# Mutating a minibinder against the HopJ type III effector protein

Target, HopJ type III effector protein: MAQALLEQLKNGQAKFADVMSYIEQHYTHTPTAFQNGAQHNASTENQGSAKVFSFAQLNGLNPEDTLALFAEHYAVVLATPESTDHQNIRQFMQHGWQGIKFEGQALAAK

Starting binder: SRREIERRYRALLRILRDLIDDLRELSERESSRSIRRLLREAQRAYRRLRREFRRGRGRERVLREIRRWIRRISRVLSRGI

Backbone model:
């Protein structure tokens, strides 16, 4: 299931909105705070990233496949290496899974 | 080099074009005067920057402007990430 989504992203047939729709279809999201390297995310912040990281963790994705779930936003980060926006993507590029700490359960399978 | 600059241009321009398409779709879903204005400005900039790059003058400036537009549009599209 996750592999098909990743293949669609890799061949340009899916966008970030498709990733969010897929997660919403299969999981119930609870706004949840999490740390990502140096980026702290309150439960009211960046919950799209919370969904990606929680989904990837539940599905055992490696860091490269996890970054691919950010789709066009990851492409922007790669094209703008000197920028400081998109800290959740940039922090995960640097620290990988070792930098991720959730304060609760962001996603529950339906 | 000239080949490297051309490769960067093609990659950046493709990203910008795709982001403008996404911004257009967002403008269709959300009734926002600021988003519609940003879309029109981005479309004009896209056409201008393509012309300027093809003329061969100031190519590094053109690349910097494309990156600036990518950041502007991405900021709107990536709210919540």
């Amino acid at each position: 299931m996750a592999q098909a989504l990743l293949e669609q992203l890799k061949n340009g047939q899916a966008k970030f909105a498709d990733v969010m729709s897929y997660i919403e279809q299969h999981y119930t999201h609870t706004p949840t705070a999490f740390q990502n390297g140096a980026q702290h995310n309150a439960s009211t912040e960046n919950q799209g990233s919370a969904k990606v990281f929680s989904f990837a963790q539940l599905n055992g994705l490696n860091p490269e496949d996890t970054l691919a779930l950010f789709a066009e936003h990851y492409a922007v980060v790669l094209a703008t290496p000197e920028s400081t926006d998109h800290q959740n993507i940039r922090q995960f590029m640097q620290h990988g899974w070792q930098g991720i700490k959730f304060e609760g359960q962001a996603l529950a399978a339906k | 080099s000239r080949r490297e600059i051309e490769r960067r241009y093609r990659a950046l321009l493709r990203i910008l074009r795709d982001l403008i398409d996404d911004l257009r779709e967002l403008s269709e879903r959300e009734s926002s005067r600021s988003i519609r204005r940003l879309l029109r400005e981005a479309q004009r900039a896209y056409r201008r920057l393509r012309r300027e790059f093809r003329r061969g003058r100031g190519r590094e400036r053109v690349l910097r402007e494309i990156r600036r537009w990518i950041r502007r549009i991405s900021r709107v599209l990536s709210r919540g990430i």

All structures and changes in binding described here are computational predictions, and none has been confirmed by measurement.

## Step 1: I81T

Q: How does the I81T variant compare with the starting binder, the first baseline, in predicted affinity?

A: It falls far short. The binder's last residue, Ile81, sits in a loop and packs against the target's Phe16, Phe70 and His73. With threonine, no reliable bound arrangement emerges. A smaller, more polar side chain probably suits this aromatic pocket poorly.

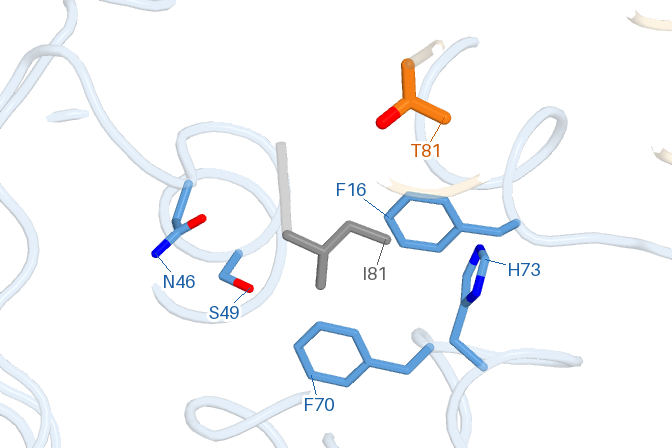
I81T overlaid on the earlier design's pose near target Phe16, Phe70 and His73, with the old side chain gray, the new one orange and target residues blue. Each close-up shows one of several predicted models, with close polar atoms joined by dashes; some don't hold up in repeat predictions, and the text doesn't count them.

## Step 2: I81Q

Q: Is predicted binding lower or higher after I81Q?

A: Much lower. Glutamine replaces isoleucine's compact hydrocarbon with a flexible chain ending in a polar amide, and the binder's placement is again uncertain. The target's aromatic rings seem to need a nonpolar partner.

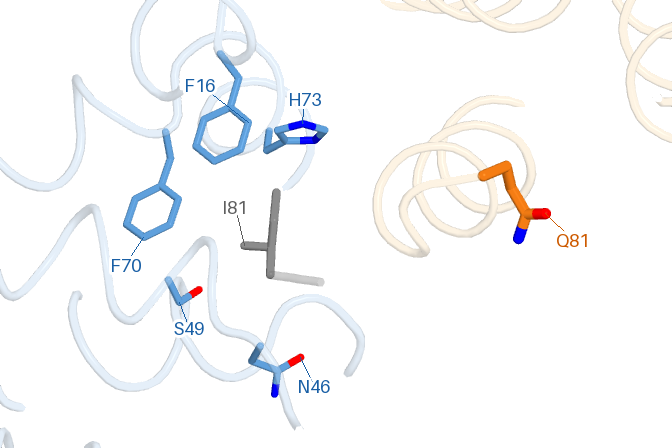
I81Q overlaid on the earlier design's pose near target Phe16, Phe70 and His73.

## Step 3: R71T

Q: Would you expect R71T to help the binder engage the target?

A: Yes, it should help greatly. Arg71, in the binder's third helix, only grazes the target's loop residues Thr80, Ser83 and Asp85. Thr71 instead forms a hydrogen bond with Ser83. A short hydroxyl-bearing side chain plausibly fits this loop better than a long, mobile one. R71T joins the baseline.

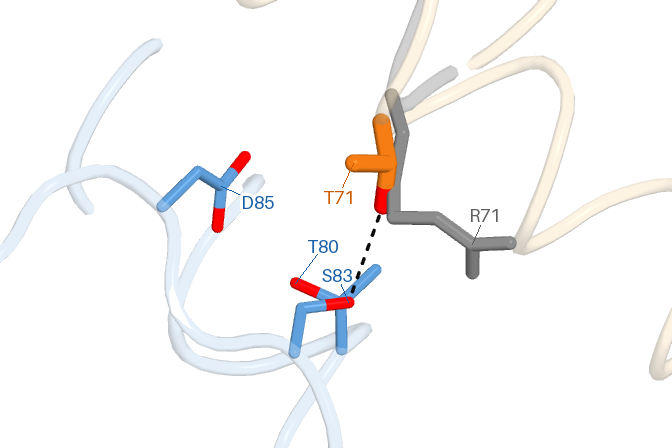
R71T beside target Thr80, Ser83 and Asp85.

## Step 4: I81T

Q: How does adding I81T compare with the R71T baseline in predicted affinity?

A: It falls well below it. Thr81 makes no lasting contact where isoleucine packed against the target's aromatic rings. The binder's neighboring Gly80 also loses its backbone hydrogen bonds to the backbone of target Gln47 and Gly48, suggesting that Ile81 holds the whole tail in place.

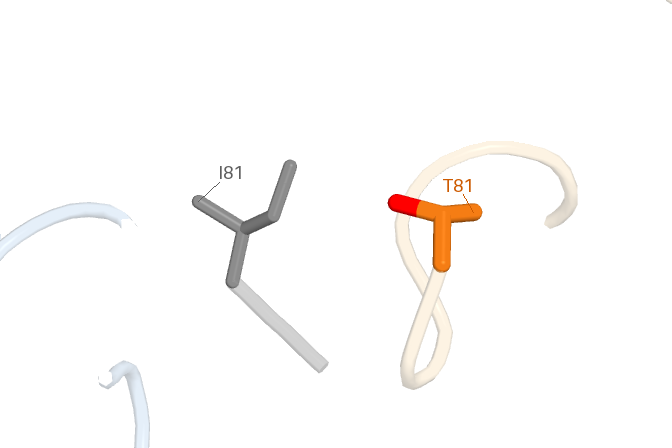
I81T with the old binder overlaid on the new pose and no target residue close enough to draw.

## Step 5: S78L

Q: Does S78L lower or raise predicted binding?

A: It lowers it sharply. Ser78, in the binder's terminal loop, rests against target His73, whereas the leucine variant has no dependable docking position. There may be too little room here for a bulky side chain.

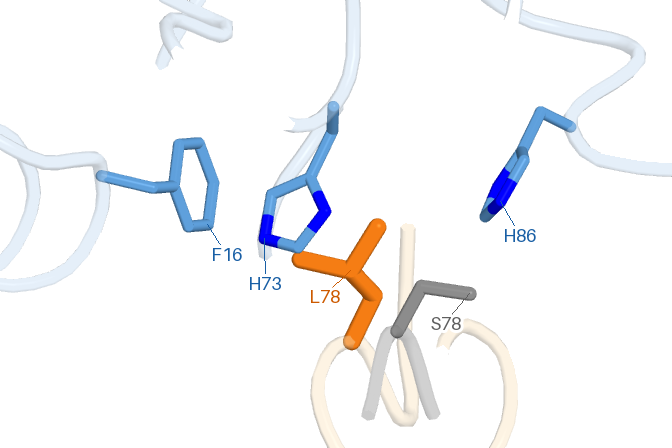
S78L near target Phe16, His73 and His86.

## Step 6: S78T

Q: Would you expect S78T to help engagement?

A: No, it should hinder it considerably. Threonine keeps the hydroxyl and packs against target His86 as well as His73, but the binder's Ser74 stops packing on target Val76. Even an extra methyl group may be enough to shift the nearby helix.

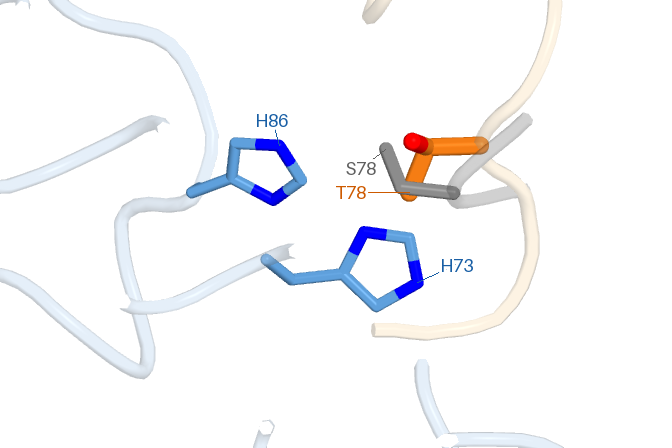
S78T beside target His73 and His86.

## Step 7: I81Y

Q: Where does the I81Y variant stand against the baseline in predicted affinity?

A: Far behind. Tyrosine retains isoleucine's packing against target Phe16, Phe70 and His73, and adds packing and a hydrogen bond with His86. These contacts do not explain the loss, though the large, flat ring may be the wrong shape for the pocket.

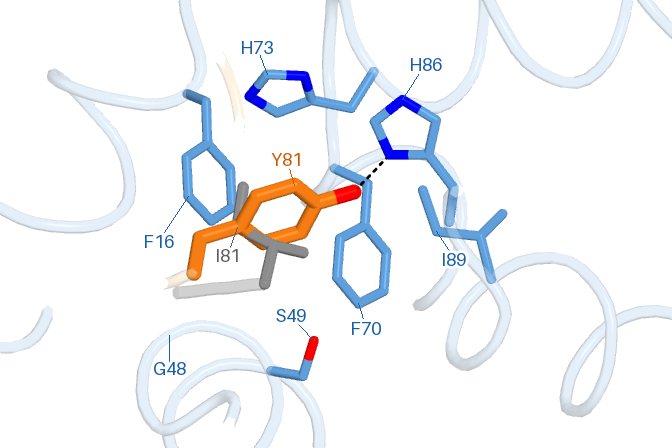
I81Y among target Phe16, Phe70, His73 and His86.

## Step 8: R75E

Q: Is binding predicted to be lower or higher after R75E?

A: Lower. Arg75, in the binder's third helix, only brushes target Asp85. Glutamate packs against that aspartate but brings negative charges together, which probably turns a loose attraction into repulsion.

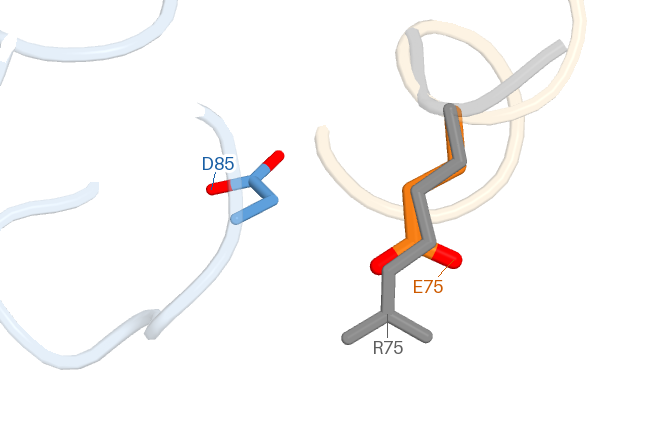
R75E beside target Asp85.

## Step 9: S74V

Q: Should S74V help the binder engage the target?

A: No, it is expected to be a major hindrance. Ser74, in the binder's third helix, packs on target Val76 and hydrogen-bonds to His86. With valine, the complex cannot be modelled reliably. The missing hydroxyl, the added bulk or both could be responsible.

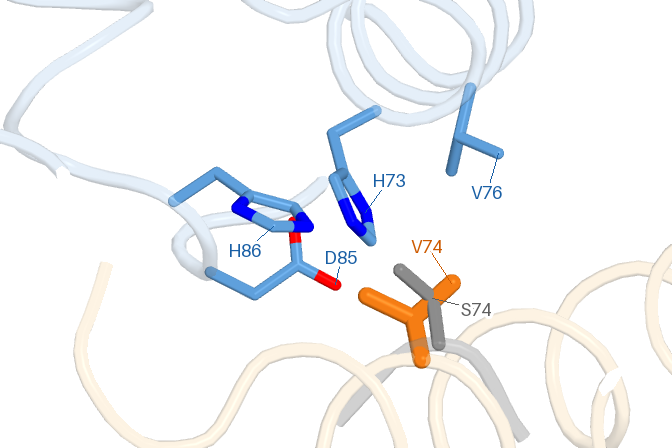
S74V near target His73, Val76, Asp85 and His86.

## Step 10: I81R

Q: How does the predicted affinity of the I81R variant compare with the baseline?

A: It falls far short. Arginine puts a long, charged side chain where isoleucine met the target's aromatic rings, and no trustworthy bound arrangement results. Burying a charge in this largely nonpolar pocket is probably costly.

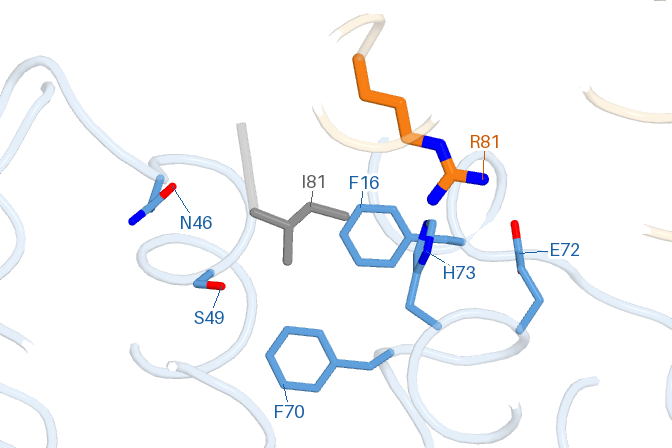
I81R overlaid on the earlier design's pose near target Phe16, Phe70, Glu72 and His73.

## Step 11: R75L

Q: Is modelled binding lower or higher after R75L?

A: Lower. Leucine packs against target Asp85, which arginine only skimmed. Elsewhere, binder Ile15 gains packing on target Ala75, while binder Ser74 loses its packing on target Val76. Since neutral and negative replacements both do worse, positive charge near Asp85 may matter more than close contact.

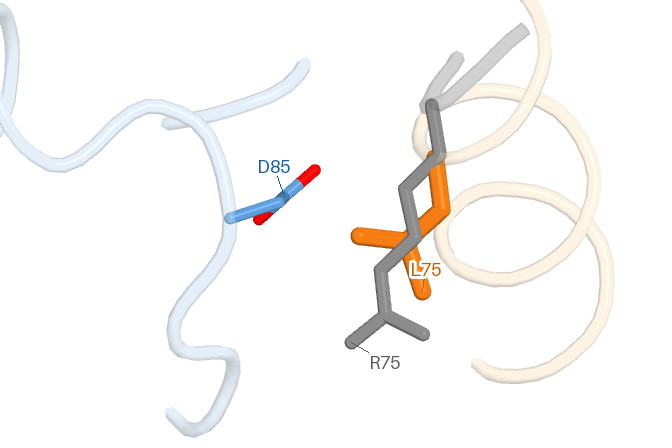
R75L beside target Asp85.

## Step 12: A11W

Q: Would you expect A11W to improve engagement?

A: Yes, it should help. Ala11, in the binder's first helix, has no stable contact with the target, but tryptophan reaches Leu78 and Ala79 on a target helix. Binder Ile15 also regains the packing on target Ala75 seen in the starting design. The broad indole ring likely covers nonpolar surface that alanine cannot reach. The baseline becomes R71T+A11W.

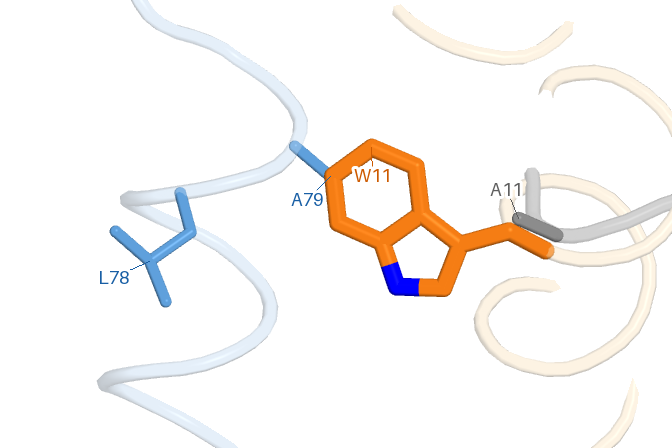
A11W beside target Leu78 and Ala79.

## Step 13: I81T

Q: How does I81T compare in predicted affinity when the baseline is R71T+A11W?

A: It trails by a wide margin. Threonine again fails to hold isoleucine's contacts with target Phe16, Phe70 and His73, and binder Gly80 loses its backbone hydrogen bond to target Gln47. Gains elsewhere apparently cannot replace the anchor at the tail.

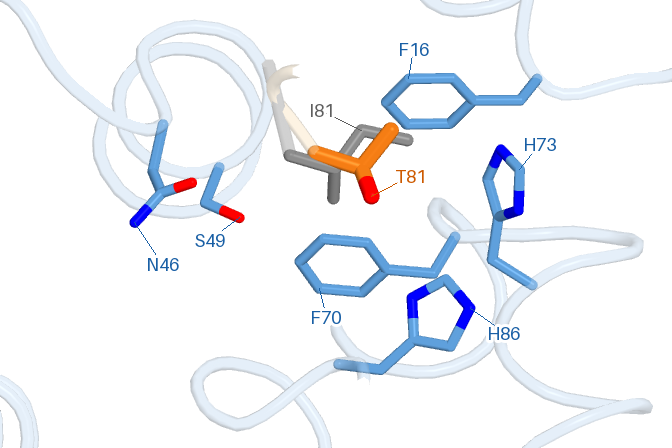
I81T near target Phe16, Phe70, His73 and His86.

## Step 14: R75K

Q: Does predicted binding fall or rise with R75K?

A: Neither; it is essentially the same. Lysine packs against target Asp85 more closely than arginine does and keeps the positive charge. This fits the idea that charge is what counts here. The baseline retains Arg75.

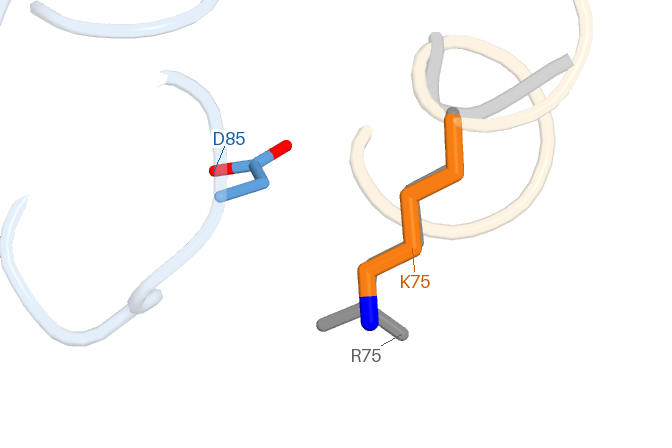
R75K beside target Asp85.

## Step 15: R3E

Q: Would you expect R3E to help the binder engage the target?

A: No, predicted engagement seems unaffected. Position 3 lies at the start of the binder's first helix, where neither arginine nor glutamate makes sustained contact with the target. That probably explains why a charge reversal is tolerated. The mutation is not kept.

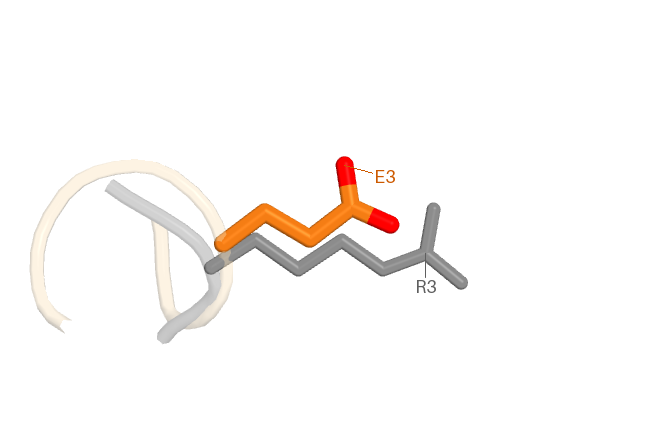
R3E, with no target residue close enough to draw.

## Step 16: R14K

Q: How does the R14K variant measure up in predicted affinity?

A: It matches the baseline closely. The swap preserves a positive charge in the binder's first helix, and neither side chain settles against the target, so there is little to gain or lose. Arg14 stays.

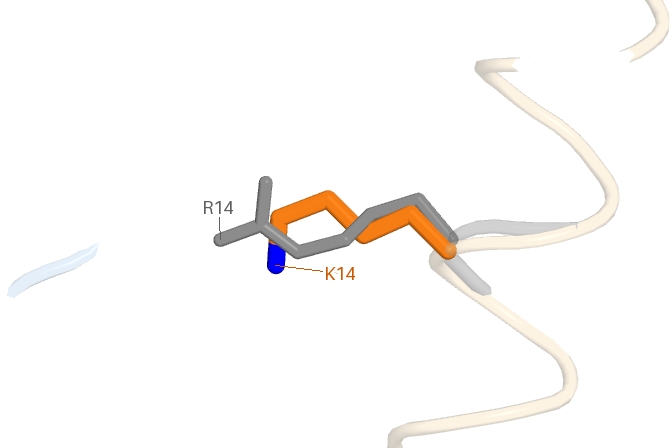
R14K, with no target residue close enough to draw.

## Step 17: S78T

Q: On the R71T+A11W baseline, is predicted binding lower or higher after S78T?

A: Lower, though the drop is smaller than in step 6. Binder Ser78 now only grazes target His73 and His86, while threonine packs against both. Closer contact again brings no benefit, which suggests crowding at a position that needs a small residue.

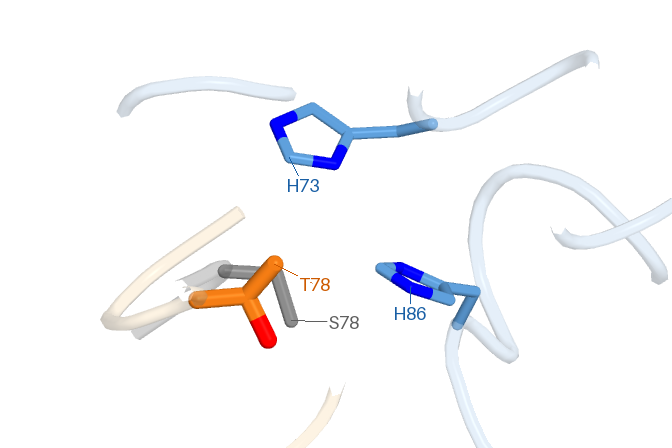
S78T next to target His73 and His86.

## Step 18: L19N

Q: Should L19N help engagement?

A: No, it is predicted to make little difference. Leu19, in the binder's first helix, packs on target Val76, which the polar asparagine scarcely reaches. The contact may be dispensable because binder Ile70 and Ser74 also pack on that valine. The baseline keeps Leu19.

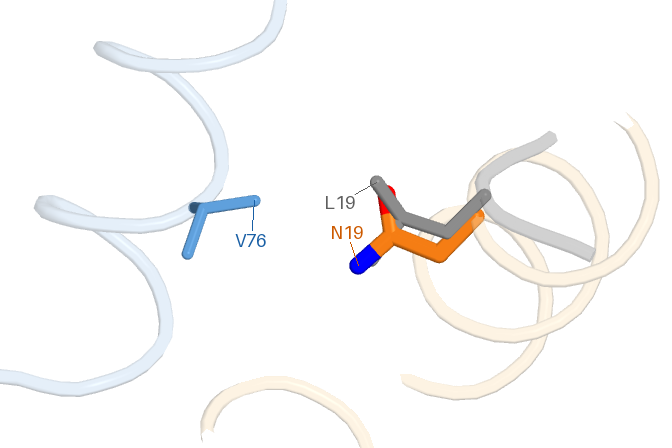
L19N near target Val76.

## Step 19: D22E

Q: How does the D22E variant compare with the baseline in predicted affinity?

A: It falls far short. Asp22, in the binder's first helix, forms a salt bridge with target Lys15 while lying near the like-charged target Glu72. Glutamate loses the salt bridge but remains close to Glu72. The longer side chain seems to give up the attraction and keep the repulsion.

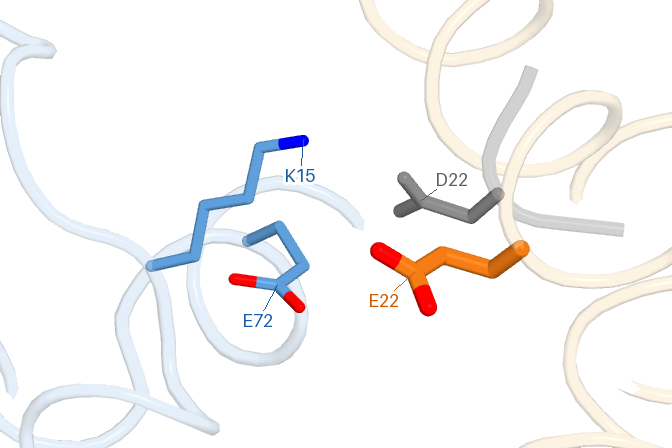
D22E near target Lys15 and Glu72.

## The resulting design: R71T+A11W

The best design carries R71T+A11W. It is predicted to bind far better than the starting binder, and its interface is modelled with confidence.

Final binder: SRREIERRYRWLLRILRDLIDDLRELSERESSRSIRRLLREAQRAYRRLRREFRRGRGRERVLREIRRWITRISRVLSRGI

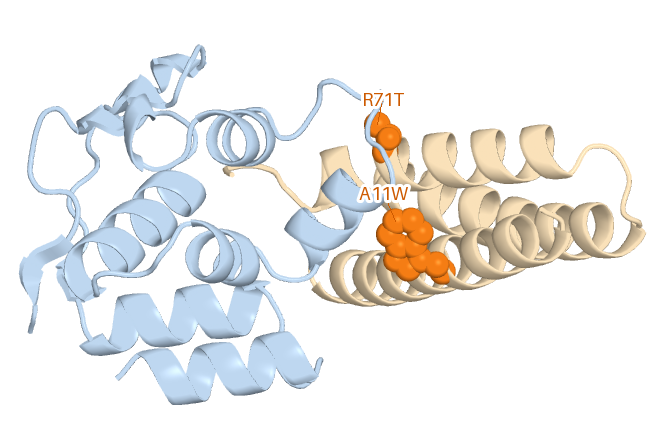
The whole final complex, with the target pale blue, the binder pale orange and the side chains that differ from the start as orange spheres.

## What this target wants from a binder

At the binder's tail, the predictions favor isoleucine at position 81, a compact nonpolar anchor against target Phe16, Phe70 and His73. It appears to support the backbone hydrogen bonds from binder Gly80 to target Gln47 and Gly48. Threonine, glutamine, arginine and tyrosine are all best avoided there. Binder position 78 should stay small, with serine preferred to threonine or leucine.

In the binder's third helix, they favor short hydroxyl-bearing residues: Thr71 to hydrogen-bond with target Ser83, and Ser74, rather than valine, to hydrogen-bond with target His86. Binder position 75 does best with arginine or lysine near target Asp85, and worse with glutamate or leucine. Binder Arg67 hydrogen-bonds to the backbone of target Ala79, and binder Ile70 packs on target Val76 and Thr80, though neither was varied.

In the binder's first helix, they favor a large nonpolar side chain, tryptophan, at position 11 against target Leu78 and Ala79. Binder Leu12 and Ile15, also unvaried, pack on target Ala79 and Ala75 respectively. Binder position 22 needs aspartate's short reach to pair with target Lys15, so glutamate should be avoided. Binder positions 3, 14 and 19 tolerate the substitutions tried.

Throughout, the predictions favor a side chain of suitable size and charge over one that simply touches more of the target.